Student: The target is a YbjN domain-containing protein from an unclassified Rathayibacter. Its sequence is: MWLEGIALERRLRELDTPGPGDEPVDFDGQRLAAMVDALVALLDESFPSAVTADDPWEWQDSATFTHVTVDGAANRTSANLVICISRHGDLCFIALEAQEAYTREEFDALVEAEDLSPILAALDTENFTVAAEETLWARYDGPRVMSNSSWIERYFGYPI

The starting design is a 64-residue minibinder: PKIYLYVVRGGEAELVVPESSEDGSLTLEEYRDYRRYYRLNPKNPRFSAERDEDGNVVVIITVD

Co-folded model of the target and the binder:
């Protein structure tokens, strides 16, 4: 499901429950890992031998779950397309090369529709919530303001 | 896609051409390098990007 604008803003606030920890209270890592495995399997149909997922156990971020990369050498865009997957709310977004590397105008111009369409279809099939990245850049004004400066930091951490 | 980068200074556009380019286009890696340069010199450049009718990517950096 694609979310943007006010609907995305509402969802971000709904996910941001008060509590002592930064992780979701009902986080199910095995369920989310199974969703990622199914996503990779679908993407392999469109991008054979070109899809990798980072090991979520090697991520030290309490916000990011994993990245799924469609290799630039095997796509028409000729650049890595990275699906950034949050620990929260089955949220993800698609980045060109890396989180926060490009503006939306650059992304829309540089990314080939023939690459993006099968990625969005696979994410929809596996019931991920795909967030418009520019809404995530907004200043964080939730209860964890001491720990986060933006919504993208809250749910996806800092870019590497 | 082929990437063409124009820098607009004082209302005048100039195509950024790398030394090794035969047609004036940039690879994505070259575009990233020029993009990083213009973010630092001058501060706060304006970026826009769109595809032209031939499917080429045209990026305009406006520096005032």

Where does it sit on the target?

Tutor: It lies against a target helix carrying Glu105, Glu106, Ala109 and Leu110, and the neighbouring loop residues Glu97, Tyr102 and Glu112. The site thus mixes acidic side chains with nonpolar surface. All structures and outcomes here are computed, and none has been checked by experiment. We call the best design so far the template, and each variant is built on it and compared with it.

Student: What does Y31L do, in the binder's helix?

Tutor: It is predicted to be tolerated, ranking about level, so the template stays. Binder Tyr31 rests against target Tyr102 and Glu106 and hydrogen-bonds to the latter. Leucine keeps the packing without the bond. Nearby, binder Arg32 loses its salt bridge to target Glu97, while new contacts, including a backbone hydrogen bond from binder Leu28 to target Tyr102, may compensate.

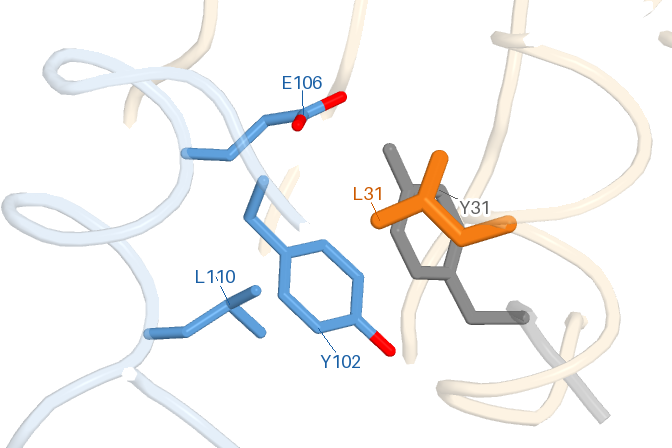
Y31L beside target Tyr102, Glu106 and Leu110, with the old side chain gray, the new one orange and target residues blue. Dashes in these pictures mark polar contacts in a single prediction; some don't hold up in repeat predictions, and the text doesn't count them.

Student: And R35I, a turn further along?

Tutor: That variant ranks worse. Binder Arg35 lies against target Tyr102 and forms a salt bridge with Glu106. Isoleucine is shorter and uncharged, which may be why the binder can no longer be placed reliably.

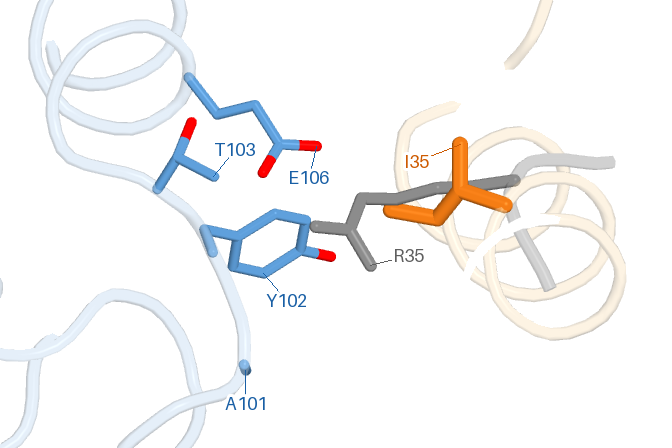
R35I with target Tyr102 and Glu106.

Student: What about L28V, in the same helix?

Tutor: The ranking is about unchanged, and the template keeps leucine. Binder Leu28 contacts target Tyr102 and Leu110, whereas valine only grazes Thr77, Ser78 and Ala79. Leucine's packing apparently adds little.

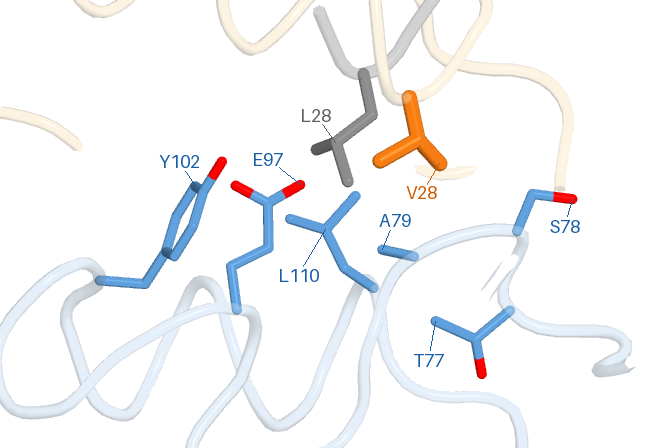
L28V with target Thr77, Ser78, Ala79, Tyr102 and Leu110.

Student: How does Y31N fare?

Tutor: It underperforms badly in silico. Tyrosine's contacts with target Tyr102 and Glu106 give way to an uncertain binding arrangement. Since leucine is tolerated here, the small, polar asparagine probably offers too little nonpolar surface.

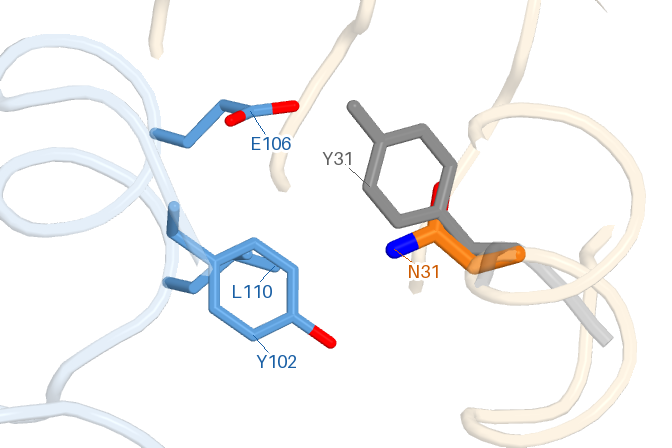
Y31N laid onto the template's pose, with target Tyr102, Glu106 and Leu110.

Student: What happens with R51V, in the binder's third strand?

Tutor: This is predicted to be severely damaging. Binder Arg51 leans on target Ala109, hydrogen-bonds to its backbone and pairs with the charge of Glu112. A valine side chain can make neither polar interaction, and no dependable complex emerges.

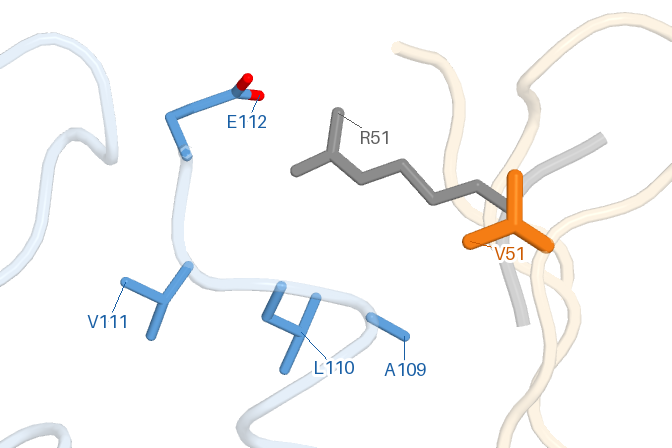
R51V with target Ala109 through Glu112.

Student: And P1E, at the binder's amino terminus?

Tutor: It ranks far worse. Binder Pro1 sits against target Glu112, and with glutamate the binder's placement becomes unclear. Repulsion between the acidic side chains is a plausible cause.

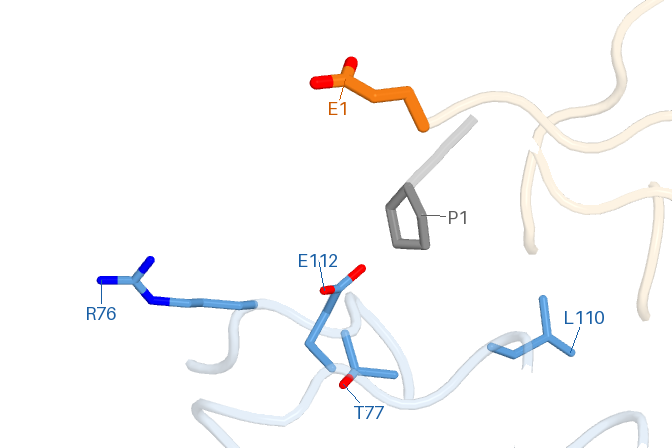
P1E with target Arg76, Thr77, Leu110 and Glu112.

Student: What does L28F do?

Tutor: It outperforms the template in silico and is carried forward. Binder Phe28 retains leucine's contacts with target Tyr102 and Leu110 and also reaches Ala79, Leu96 and Glu97. The larger ring seems to fill a partly hydrophobic patch that leucine covers incompletely.

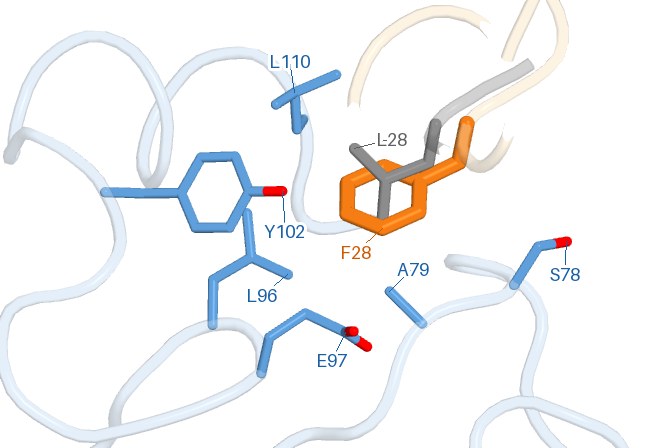
L28F with target Ala79, Leu96, Glu97, Tyr102 and Leu110.

Student: How about R32Y, also in the binder's helix?

Tutor: That substitution is expected to hurt a great deal. Binder Arg32 forms a salt bridge with target Glu97, while tyrosine settles against Tyr102 instead. Binder Pro42 gains contact with target Ala101 and Tyr102, and binder Lys43 pairs with target Glu100, without rescuing the variant. The lost bridge may contribute, but Y31L loses it harmlessly, so it is unlikely to be the whole explanation.

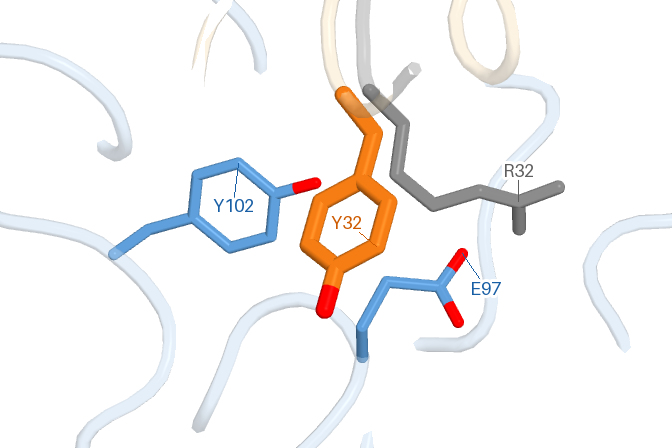
R32Y with target Glu97 and Tyr102.

Student: And Y31W?

Tutor: It ranks far below the template. There, binder Tyr31 touches target Tyr102 and Leu110 and hydrogen-bonds to Glu106. Tryptophan yields no convincing docked structure. Given that leucine manages without the hydrogen bond, the double ring may simply be too bulky.

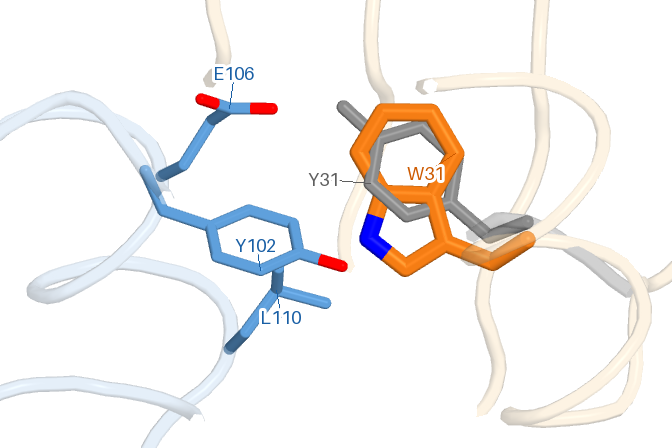
Y31W laid onto the template's pose, with target Tyr102, Glu106 and Leu110.

Student: What comes of P1A/G10D?

Tutor: The pair is predicted to be advantageous, and both substitutions enter the template. Where binder Pro1 only rests on target Glu112, Ala1 makes a backbone hydrogen bond to it, perhaps because the terminus is freed from proline's ring. Binder position 10, in a loop, has no lasting target contact as either residue. Neither substitution is tested alone, so the credit cannot be divided.

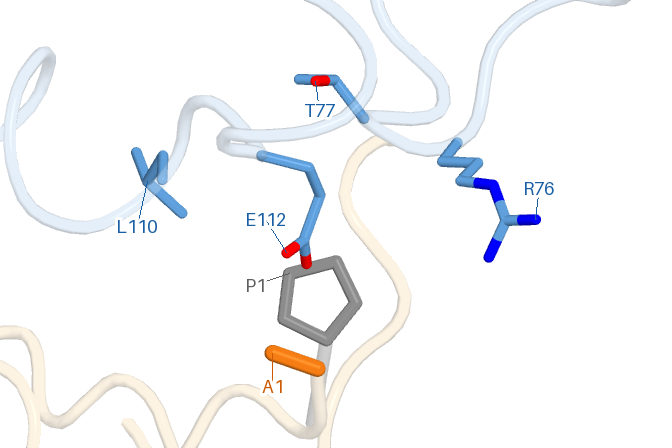
P1A with target Arg76, Thr77, Leu110 and Glu112.

Student: What about V57A, in the binder's fourth strand?

Tutor: This variant ranks better and becomes the template. Like valine, alanine contacts target Ala109 and Leu110. Binder Arg51 gains a hydrogen bond to the backbone of target Val111, and target Leu110 gains contact with binder Val59 while losing it with binder Phe28. The smaller side chain may let the sheet settle closer to the target helix.

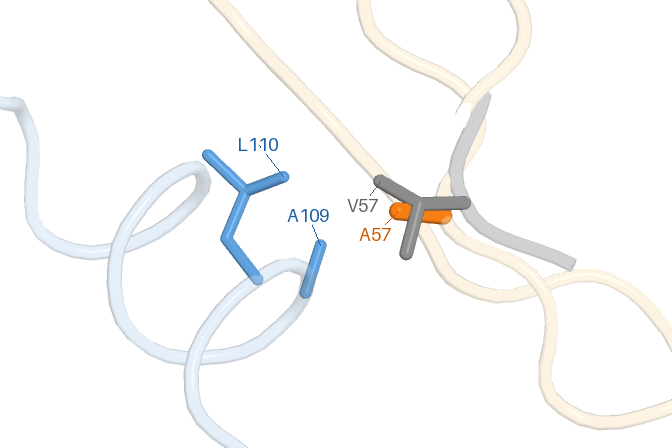
V57A with target Ala109 and Leu110.

Student: And A57E at the same position?

Tutor: It underperforms by a wide margin in silico. Binder Ala57 faces the nonpolar target residues Ala109 and Leu110, and with glutamate there is no trustworthy model of the complex. Burying a longer, charged side chain there is probably costly.

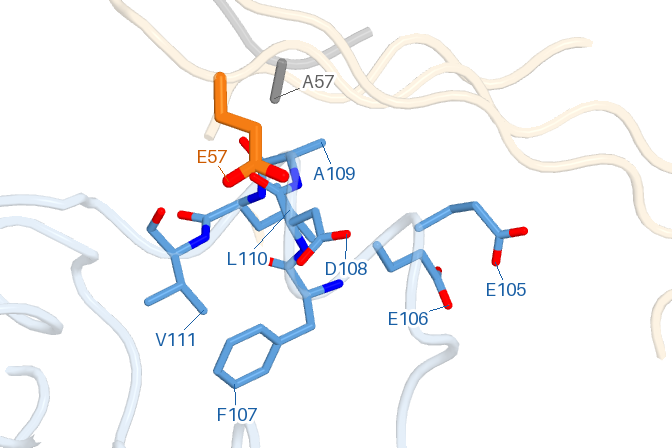
A57E laid onto the template's pose, with target Glu105 through Val111.

Student: How does R51L compare?

Tutor: It is predicted to bind much more weakly. Binder Arg51 now hydrogen-bonds to the backbone of target Asp108, Ala109 and Val111, besides its salt bridge with Glu112. Leucine preserves only the packing against Ala109, and binder Val59 parts from target Leu110. Backbone carbonyls exposed at a helix end suit a positively charged hydrogen-bond donor, which likely explains the preference for arginine.

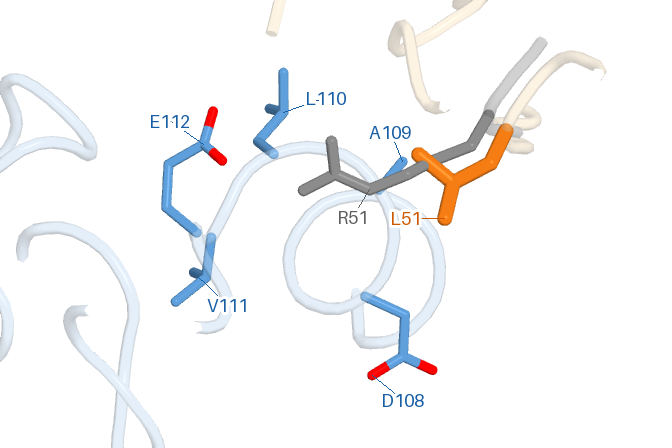
R51L with target Asp108 through Glu112.

Student: What does F28V do?

Tutor: It ranks far worse. Binder Phe28 covers target Ala79, Leu96, Glu97 and Tyr102, while valine merely brushes Thr77, Ser78 and Ala79. Binder Val59 also loses target Leu110. Valine is neutral as a replacement for leucine, but against phenylalanine it seems to have much more packing to give up.

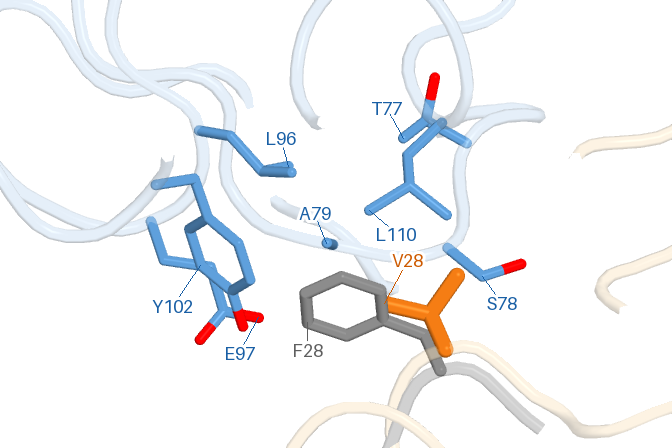
F28V with target Ala79, Leu96, Glu97 and Tyr102.

Student: And E50K, in the binder's third strand?

Tutor: The charge reversal is predicted to be tolerated, with no real gain, so the template keeps Glu50. Both side chains only skim target Ala109, suggesting that this position contributes little to the interface.

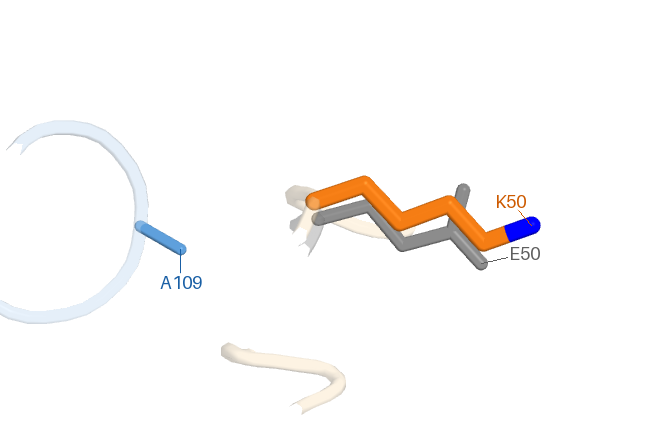
E50K with target Ala109.

Student: What happens with A1G/R51Y?

Tutor: Together they are expected to hurt greatly. Binder Gly1 loses alanine's hydrogen bond to target Glu112, and binder Tyr51 trades arginine's polar network for packing against target Asp108. The binder shifts, separating its Ala49 from target Glu106 and its Val59 from target Leu110. The other Arg51 variants make that substitution a likely contributor, but this pair cannot separate the effects.

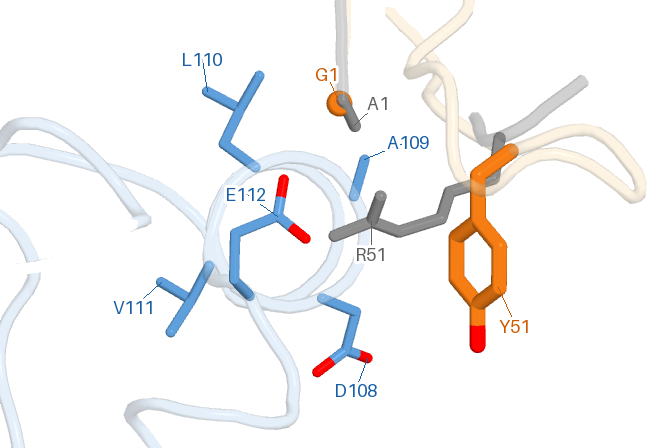
A1G/R51Y with target Asp108 through Glu112.

Student: How about R35F?

Tutor: That is predicted to be strongly damaging. Phenylalanine still lies against target Tyr102 and Glu106, but lacks arginine's salt bridge to Glu106 and hydrogen bond to the Ala101 backbone. Binder Tyr31 gains contact with target Tyr102, while binder Val59 loses target Leu110. Taken with R35I, this suggests that packing alone is insufficient here.

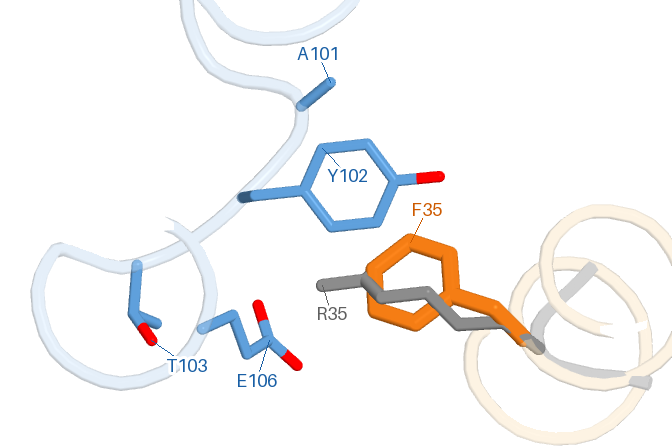
R35F with target Ala101, Tyr102 and Glu106.

Student: And R32Y/S48I?

Tutor: The variant ranks much worse. Binder Tyr32 touches and hydrogen-bonds to target Glu100, replacing arginine's salt bridge with Glu97. Binder position 48, in the third strand, hardly reaches the target as either residue, and binder Val59 again loses target Leu110. R32Y alone is damaging on an earlier template, so it is the likelier cause, though the effect of S48I is unknown.

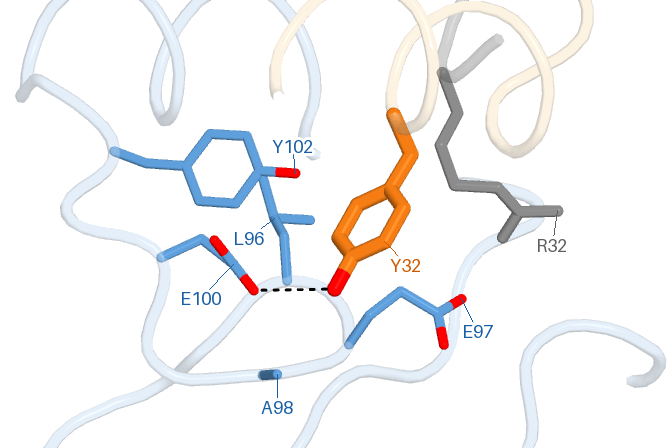
R32Y with target Glu97, Glu100 and Tyr102.

Student: What does E50V do?

Tutor: It ranks about level and is not adopted. Valine, like glutamate, makes only glancing contact with target Ala109. A backbone hydrogen bond appears between binder Phe47 and target Thr103, with no evident benefit.

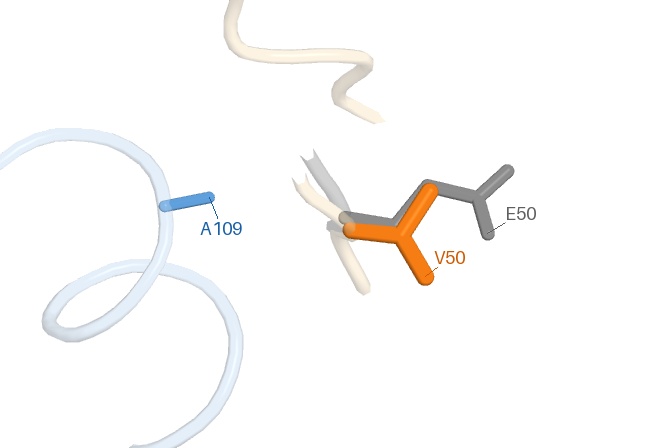
E50V with target Ala109.

Student: Which design is best overall?

Tutor: The template carrying P1A/G10D/L28F/V57A. It ranks far better than the start, and its interface is predicted with confidence. Its sequence is: AKIYLYVVRDGEAELVVPESSEDGSLTFEEYRDYRRYYRLNPKNPRFSAERDEDGNAVVIITVD

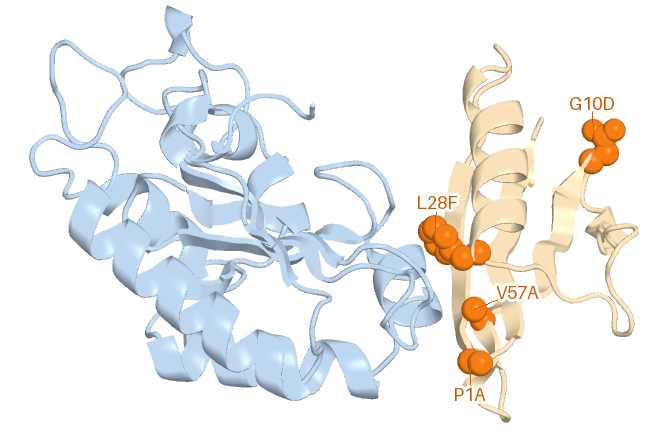
The whole final complex, with the target pale blue, the binder pale orange and the side chains changed by P1A/G10D/L28F/V57A as orange spheres.

Student: So what does this target want from a binder?

Tutor: The predictions favor well-fitted nonpolar packing flanked by arginines that meet the target's glutamates. Binder Arg51 pairs with target Glu112 and the backbone around the helix end, binder Arg35 with target Glu106 and the Ala101 backbone, and binder Arg32 with target Glu97. The evidence for Arg32 is narrower, since only tyrosine is tried in its place.

The preferred size differs by position. Binder position 28 favors phenylalanine, which spans target Ala79, Leu96, Glu97 and Tyr102. Binder position 31 accepts tyrosine or leucine. Binder position 57 favors a small alanine against target Ala109 and Leu110, with binder Ile3 and Val59 also meeting that leucine. Binder Ala1, bonded through its backbone to target Glu112, is favored in combination with binder Asp10, while binder position 50 accepts acidic, basic or nonpolar side chains.

In the binder, the predictions argue against exchanging those arginines for aliphatic or aromatic residues, placing glutamate at position 1 or 57, shrinking Phe28 to valine, or putting asparagine or tryptophan at position 31.